# A Nanobody Against an Sm Domain-Containing Protein

How does a binder hold a surface that mixes exposed backbone, greasy side chains and flexible lysines? The backbone needs hydrogen-bond partners, the greasy groups need cover, and the lysines are already comfortable in water. That was the problem posed by this site on an Sm domain-containing protein from the yeast family Saccharomycetaceae.

The target sequence: MMENAVCLKLNDFIGCTLYVSLEKERSLQGTLVAIDAQCNLLLDHVYERTIIPTTTGNKKNDRSLGLVSVPKSSIKSIELKKARLNELTRLKQELLNDIV

The starting nanobody: QVQLVESGGGLVQAGGSLRLSCAASGSVRNLDVMGWYRQAPGKQRELVAAIIENAFANYADSVKGRFTISRGNAKNTVYLQMNSLSVEDTAVYYCAAEEENDYIFIFPTGDWDYWGQGTQVTVSS

The two are predicted to dock like this:
């Protein structure tokens, strides 16, 4: 028997810490606080890392940024900790089971 | 050493349906992310659908509402139900998979650990 229904949607990740890879060796870590209709992300408590290649190795340049809007077009990938995904799934399934 | 084997491809009339299957063999444990790509003649390989564990799924805009990705009870199997097929869906369909990790993609565009050899889907008008 095949189960064809997944329980999470993109909005369910609001409140999660996301790890977002961008162009030019830039990455962001931040808390997802909003998603607009075009799937642009609003992240808060953002920590940015930029890796700059040099002849002696990679130089990293780290910055603390507050609230950052991330255009969908700039996103290479989005990750989260697997344990967090599992927790979200469990909570969503509990909510669905509690509907009367 | 994981091998992905696709099945279910073939020739179908426009408006018809096909169901693709992909099973992993070898000593693989968990494949956290599995997905389907396709490559039509003269075009680049494109993502069709991906399923992250059994919790979240992504679809290309061109297949939304017509295709459904799902996993079997065992974590080593992924399916693609393709309905309302048209000639534009003609392509070689490839299964792809990512092994378990402490981090998991929810928007995957990177390298995948494993790829299948592909199965041909041909839609005749």
């Amino acid at each position: 028997m095949m189960e064809n229904a997944v329980c999470l949607k993109l909005n369910d990740f609001i409140g999660c810490t996301l790890y977002v890879s961008l162009e030019k060796e830039r990455s962001l870590q931040g808390t997802l606080v909003a998603i607009d209709a075009q799937c642009n992300l609003l992240l808060d408590h953002v920590y940015e890392r930029t890796i700059i290649p040099t002849t002696t190795g990679n130089k990293k340049n780290d910055r603390s940024l507050g609230l950052v809007s991330v255009p969908k077009s700039s996103i290479k990938s989005i990750e989260l900790k697997k344990a967090r995904l599992n927790e979200l799934t469990r909570l969503k399934q509990e909510l669905l089971n509690d509907i009367v | 050493q994981v091998q992905l084997v696709e099945s279910g491809g073939g020739l179908v009339q426009a408006g018809g349906s096909l169901r693709l299957s992909c099973a992993a063999s070898g000593s693989v444990r968990n494949l956290d992310v599995m997905g389907w790509y396709r490559q039509a003649p003269g075009k680049q390989r494109e993502l069709v659908a991906a399923i992250i564990e059994n919790a979240f799924a992504n679809y290309a805009d061109s297949v939304k509402g017509r295709f459904t990705i799902s996993r079997g009870n065992a974590k080593n199997t992924v399916y693609l139900q393709m309905n309302s097929l048209s000639v534009e869906d003609t392509a070689v369909y490839y299964c792809a998979a990512e092994e378990e990790n402490d981090y998991i993609f929810i928007f995957p565009t990177g390298d995948w650990d494993y790829w299948g050899q592909g199965t041909q889907v041909t839609v005749s008008s």

Every structure and binding outcome here was estimated by computation, and none was measured. Residues are numbered sequentially along each chain, without an antibody scheme.

In the starting model, the binder's CDR2 lay against the target from Val6 to Phe13, while CDR3 ran along the stretch from Ile75 to Lys82. The binder's Asp32, Glu53 and Glu100 formed salt bridges with target Lys82. Each trial made swaps in the best design so far, which we will call the baseline.

## CDR2 and CDR3 across the site

In trial 1, Ala55→Val + Asn101→Gly + Phe107→Tyr was evaluated for its effect on binding, and the prediction was favorable. Val55 kept alanine's backbone hydrogen bonds to target Cys7 and Leu8, and extended its packing from Leu8 to Cys7, Leu85 and Thr89. Tyr107 gave up contact with target Ser77 but gained a backbone bond to Ile78, while position 101 stayed peripheral. Valine plausibly filled spare room, though no swap was isolated. All three entered the baseline.

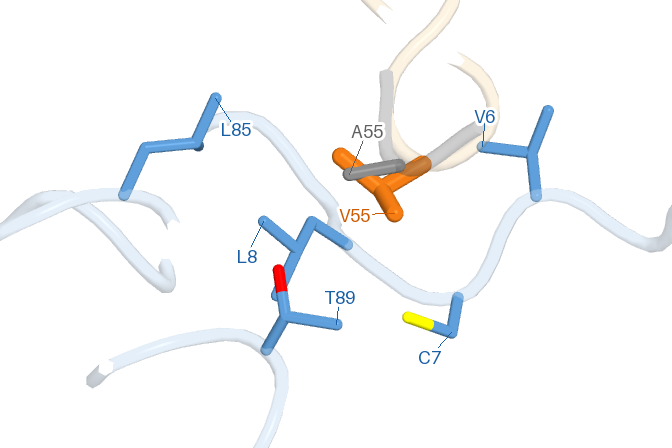
Ala55→Val beside target Cys7, Leu8, Leu85 and Thr89, with the old side chain gray, the new one orange and target residues blue. Here and below, any dashes link polar atoms that lie close in one sampled model; a bond that most other predictions lack is treated as absent in the text.

With Phe56→Trp + Ile106→Phe + Thr109→Gln in place, trial 2 was predicted to engage the target far worse than the baseline. Trp56 lost target Leu10, Phe106 lost isoleucine's packing against Phe13 and Ile78, and Gln109 traded hydrogen bonding with Lys76 for Ile75. The larger rings made less contact, suggesting a poor fit around target Phe13.

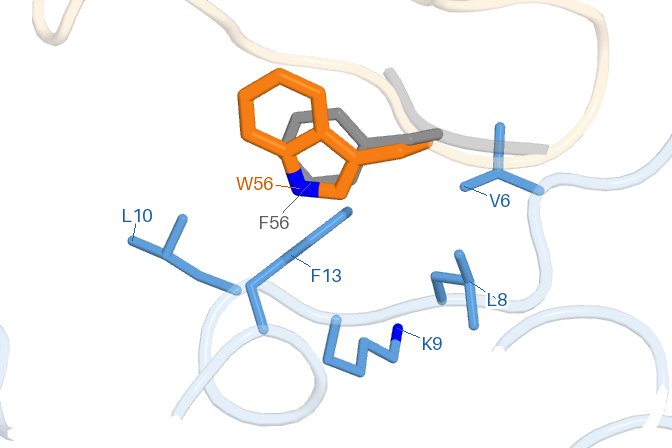
Phe56→Trp with target Leu8, Lys9, Leu10 and Phe13.

Trial 3 introduced Asp32→Asn + Asn54→Arg + Phe105→Tyr, and the computed outcome was a decline in binding. Neutral Asn32 lost the salt bridge to target Lys82, a likely cost. Arg54 remained marginal, and Tyr105 rested on target Ser77 and Glu79 as phenylalanine had. The binder's Thr109 also lost its side-chain hydrogen bond to target Lys76.

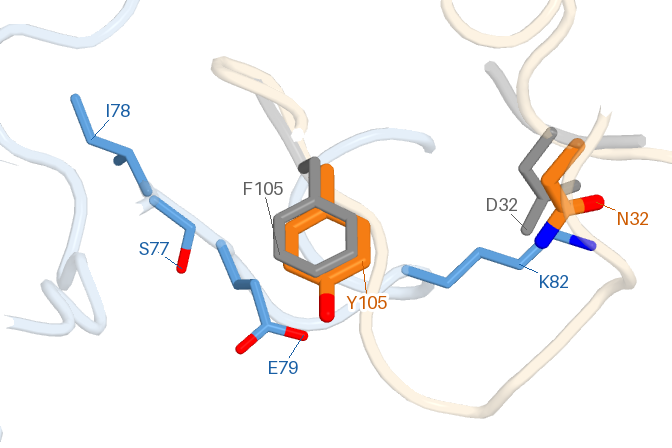
Phe105→Tyr and Asp32→Asn with target Ser77, Glu79 and Lys82.

Trial 4, Ile106→Met alone, gave a loss in predicted affinity. Methionine kept the backbone bond to target Ile78 and the packing against Phe13 and Ile78, and even reached Leu80. The contacts therefore do not explain the loss. Perhaps a flexible chain cost more to hold still than branched isoleucine.

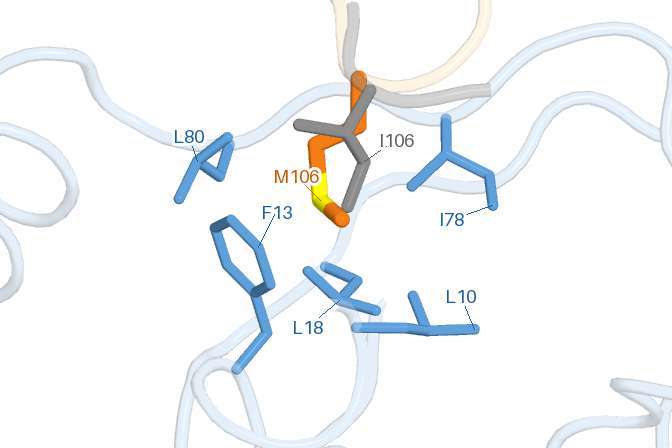
Ile106→Met among target Leu10, Phe13, Ile78 and Leu80.

With Phe56→Ile + Ile104→Phe + Tyr107→Met, the binder of trial 5 was expected to grip far worse. It could not be placed reliably, so its contacts are unknown. In the baseline, Phe56 had covered the target's Phe13 patch, Ile104 had met Leu80 and Leu85, and Tyr107 had met Ile75 and Ile78. Staying hydrophobic was apparently not enough.

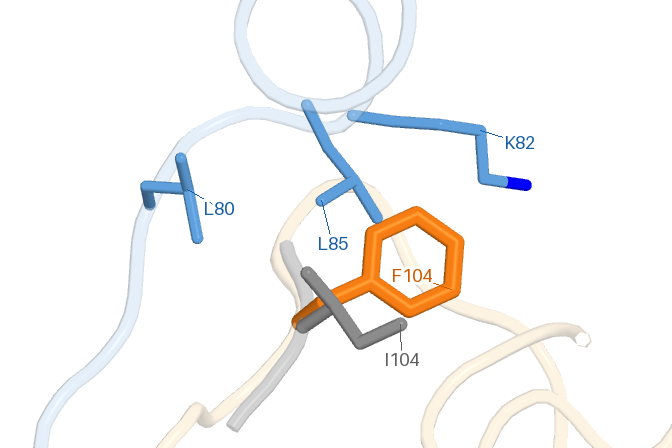
Ile104→Phe with target Leu80, Lys82 and Leu85.

Trial 6 evaluated Phe56→Tyr + Tyr103→Ala + Tyr107→Arg, and the computed call was unfavorable. Tyr56 and Arg107 preserved their predecessors' contacts, but Ala103 no longer reached target Tyr19 or lay firmly against Lys81. The binder's Thr109 also loosened from target Lys76. Removing the ring at 103 may have contributed, although the swaps cannot be separated.

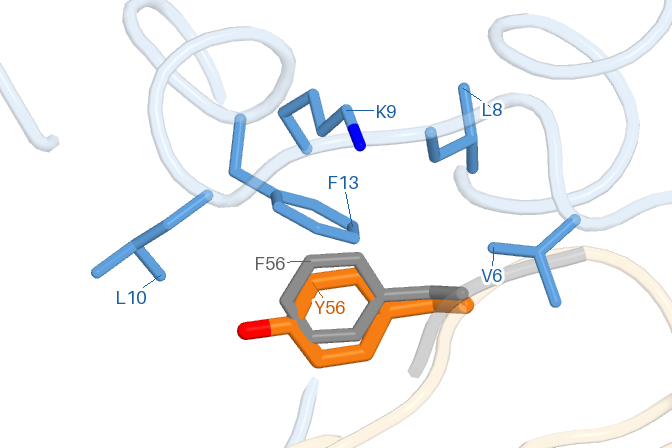
Phe56→Tyr with target Leu8, Lys9, Leu10 and Phe13.

With only Ile104→Trp in place, modelled engagement in trial 7 was far worse than the baseline's. No dependable bound arrangement emerged. Isoleucine had nestled against target Leu80 and Leu85 while its backbone bonded to Leu80, and a residue tethered that closely probably had no room for an indole.

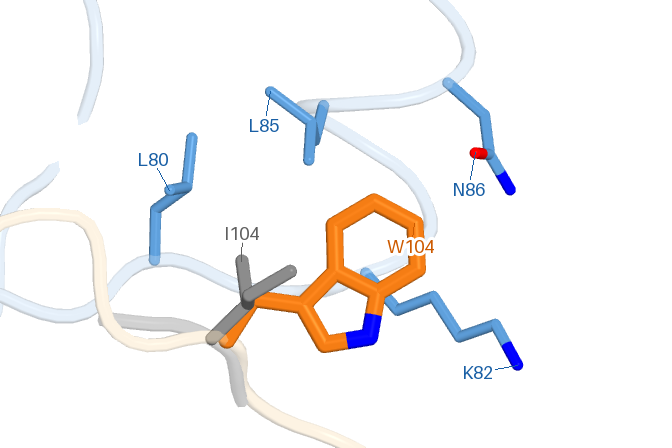
Ile104→Trp with target Leu80, Lys82, Leu85 and Asn86.

Trial 8 made the swaps Phe56→Val + Ile104→Val + Phe105→Leu, and predicted binding fell steeply. The complex was too uncertain to read contacts from. Each swap shrank a side chain that had lain against the target, so thinner hydrophobic cover is a reasonable guess.

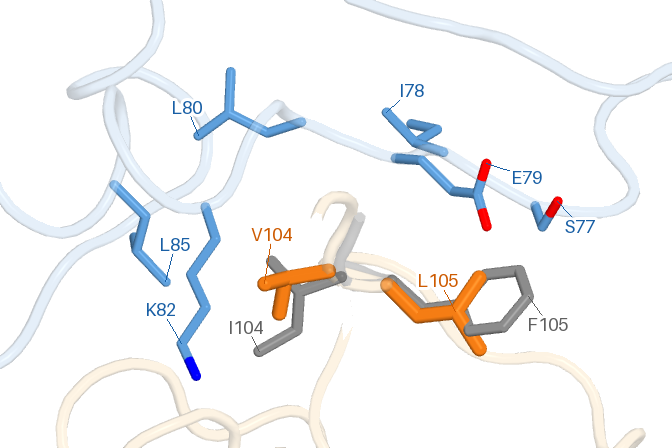
Ile104→Val and Phe105→Leu with target Ser77, Glu79, Leu80 and Leu85.

## Around target Lys76 and Ser77

Trial 9, Pro108→Lys, brought a gain in predicted affinity. Proline had only grazed target Lys76, whereas lysine settled against Ser77. No salt bridge appeared, so the benefit may have come from that packing or from releasing proline's backbone constraint. Binder Ile104 and Thr109 lost packing against target Leu80 and Lys76, respectively, but Lys108 joined the baseline.

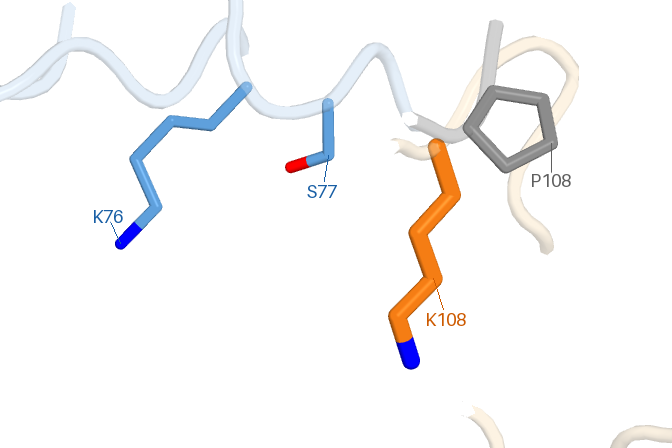
Pro108→Lys with target Lys76 and Ser77.

With Phe56→Arg + Tyr107→His + Lys108→Ser, the modelled grip in trial 10 was far weaker. Arg56 hydrogen-bonded to the backbone of target Leu8 but kept only Phe13 of the ring's packing partners. His107 lost target Ile75, and Ser108 scarcely reached Ser77. Binder Val55 also let go of target Cys7, and binder Glu100 lost its salt bridge. Putting a charge on a greasy patch was plausibly part of the damage.

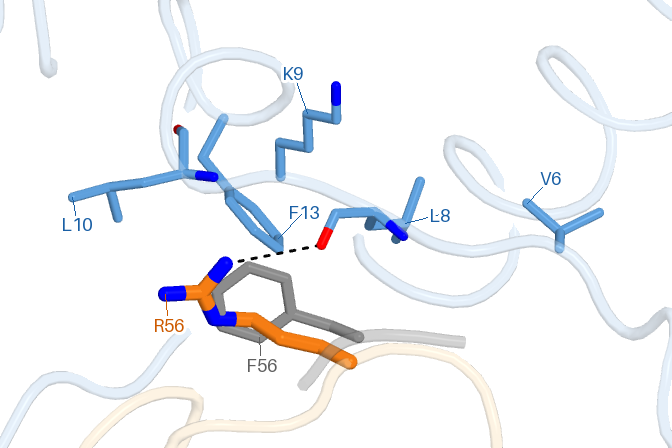
Phe56→Arg with target Leu8, Lys9, Leu10 and Phe13.

Ile52→Val + Phe105→Tyr + Thr109→Asn was evaluated in trial 11, and the prediction was favorable. Position 52 still only brushed target Leu85, Tyr105 kept Ser77 and Glu79, and Asn109 retained the backbone bond to Lys76 without threonine's side-chain bond. These local contacts hardly explain the gain.

Elsewhere, the binder's framework Asp61 formed a salt bridge with target Lys72, though binder Lys64 brought a like charge close by. Binder Tyr107 added contact with target Lys76, while binder Glu53 lost its salt bridge. The whole interface may have resettled, and the three swaps were carried forward together.

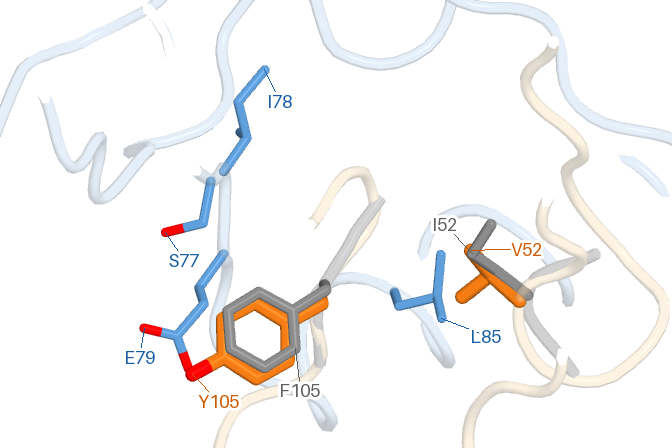
Phe105→Tyr and Ile52→Val with target Ser77, Glu79 and Leu85.

## Around target Glu79 to Leu85

With Leu31→Phe + Glu53→Leu + Gly101→Ser in place, trial 12 was predicted to engage the target about as well as the baseline. Position 31 made no lasting contact either way. Leu53 came to rest on target Leu85, and Ser101 gained a hydrogen bond to Lys82. These additions at formerly marginal positions brought no net benefit, and the baseline stood.

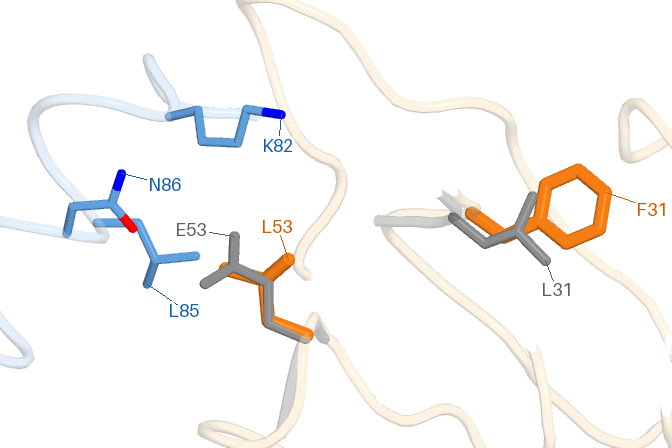
Glu53→Leu and Leu31→Phe with target Lys82, Leu85 and Asn86.

Trial 13 introduced Asp32→Gln + Tyr103→Asp + Ile104→Asp, and the computed outcome was a large decline. The variant had no trustworthy placement. The swaps removed an acid paired with target Lys82, the ring against Tyr19 and the hydrocarbon against Leu85. Burying a carboxylate beside that leucine would probably be costly, even with lysines nearby.

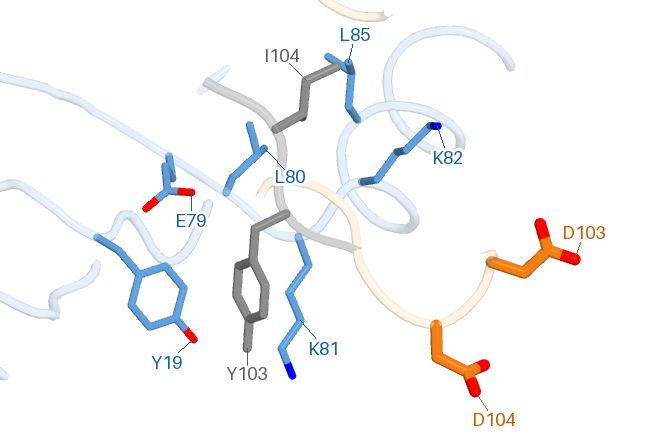
Ile104→Asp and Tyr103→Asp, laid onto the earlier design's pose, with target Tyr19, Lys81, Lys82 and Leu85.

Trial 14, Tyr103→Pro, left predicted affinity essentially unchanged. Proline exchanged tyrosine's contacts with target Tyr19 and Lys81 for Glu79 and Leu80. Next door, binder Asp102 now leaned on target Lys82 and bonded to its backbone through the side chain instead. The ring was thus dispensable, perhaps because other packing compensated. The baseline kept tyrosine.

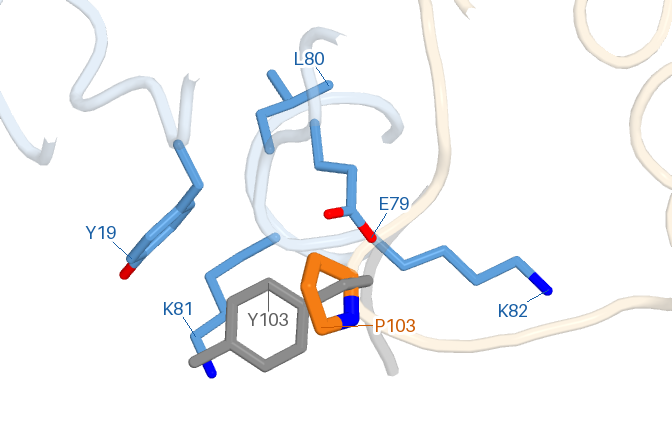
Tyr103→Pro with target Tyr19, Glu79, Leu80 and Lys81.

With Asp102→Asn + Tyr103→Ser + Ile104→Leu, the binder of trial 15 was expected to grip worse. Asn102 and Leu104 preserved the existing contacts, while Ser103 replaced the ring's packing with a hydrogen bond to target Glu79. Binder Glu53 even regained its salt bridge to target Lys82. Those polar gains may not have repaid the lost packing, or leucine's shape may have fitted less well.

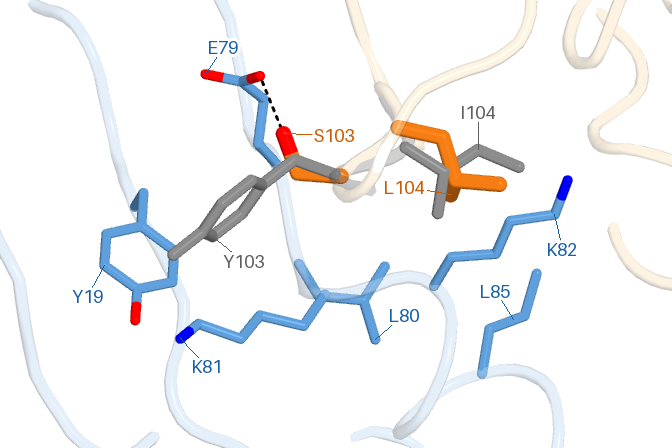
Ile104→Leu and Tyr103→Ser with target Tyr19, Glu79, Lys82 and Leu85.

Trial 16 evaluated Gly101→Glu + Asp102→Asn + Tyr103→Asn, and the computed call was unfavorable. Glu101 stayed at the fringe of target Lys82, and Asn102 kept its backbone bond there. Asn103 left target Tyr19 and Lys81 for Glu79 and Leu80, hydrogen-bonding to Glu79. Proline had been tolerated with similar partners, so the cost may have lain in desolvating an amide or in the accompanying swaps.

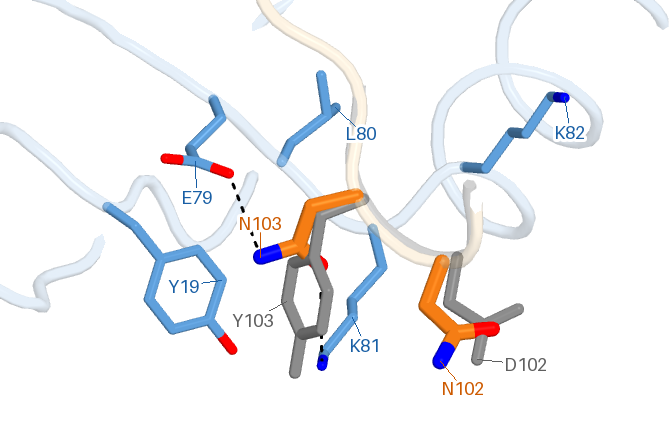
Tyr103→Asn and Asp102→Asn with target Tyr19, Glu79, Leu80 and Lys82.

## The target's N-terminal loop and strand edge

With Val55→Tyr + Ile104→Trp + Asn109→Tyr in place, modelled engagement in trial 17 was far worse than the baseline's. No credible complex was obtained. Tyrosine might have crowded valine's niche by target Leu8, Leu85 and Thr89, but Trp104 had been very damaging alone, so this says little about either tyrosine.

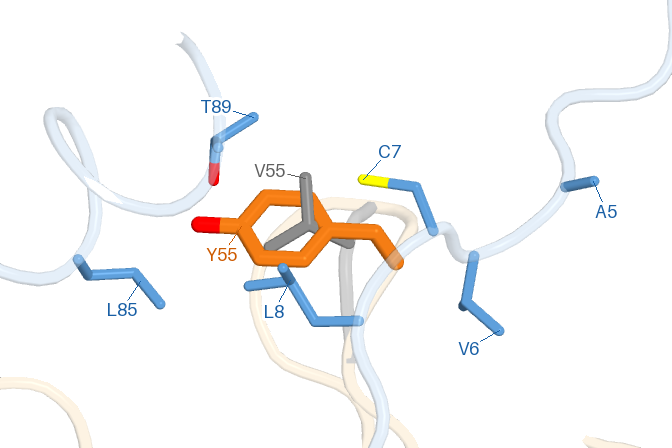
Val55→Tyr, laid onto the earlier design's pose, with target Cys7, Leu8, Leu85 and Thr89.

Trial 18 made the swaps Ile51→Val + Glu100→Asp + Tyr107→Arg, and predicted binding declined. Val51 largely withdrew from target Val6, while Asp100 gained a salt bridge to Lys82. Arg107 held target Ile78 but lost Ile75, Lys76 and Ser77, and came up against Lys72. Charge repulsion and lost packing may have outweighed the new bridge and some added contact at binder positions 53 and 104.

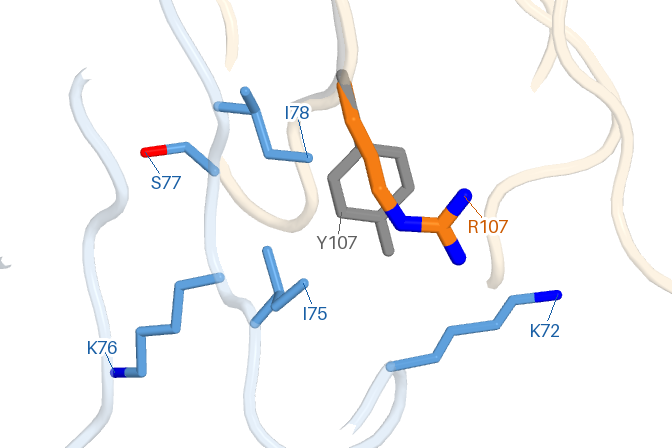
Tyr107→Arg with target Lys72, Ile75, Lys76, Ser77 and Ile78.

## The whole interface

The best design came from trial 11 and was predicted to bind far better than the start. It carried Ile52→Val + Ala55→Val + Asn101→Gly + Phe105→Tyr + Phe107→Tyr + Pro108→Lys + Thr109→Asn.

Its sequence: QVQLVESGGGLVQAGGSLRLSCAASGSVRNLDVMGWYRQAPGKQRELVAAIVENVFANYADSVKGRFTISRGNAKNTVYLQMNSLSVEDTAVYYCAAEEEGDYIYIYKNGDWDYWGQGTQVTVSS

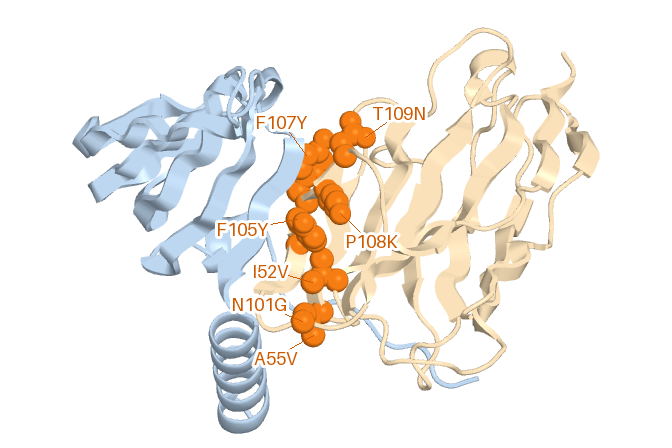
The final complex, with the target pale blue, the binder pale orange and side chains that differ from the start as orange spheres.

So what does this target want? The predictions favored backbone pairing backed by closely fitted side chains. In the confidently modelled final interface, binder position 55 paired with target Cys7 and Leu8, while positions 102, 104, 106, 107 and 109 bonded along the target's backbone from Lys82 to Lys76.

The clearest side-chain preferences were for the binder's branched isoleucines: Ile104 against target Leu85, and Ile106 against target Phe13 and Ile78. Grouped swaps also supported a compact valine at 55, phenylalanine at 56, tyrosine at 107 and an acid at 32 facing target Lys82. Lysine was preferred to proline at 108. Position 105 accommodated phenylalanine or tyrosine, and 103 accepted tyrosine or proline.

The predictions argued directly against tryptophan at 104 and methionine at 106. With less certainty, since the swaps came in groups, they disfavored resizing or charging 56 and 104, a ring at 106, arginine at 107, and alanine or small polar residues at 103. On this surface, an extra hydrogen bond or salt bridge did not reliably make up for lost packing.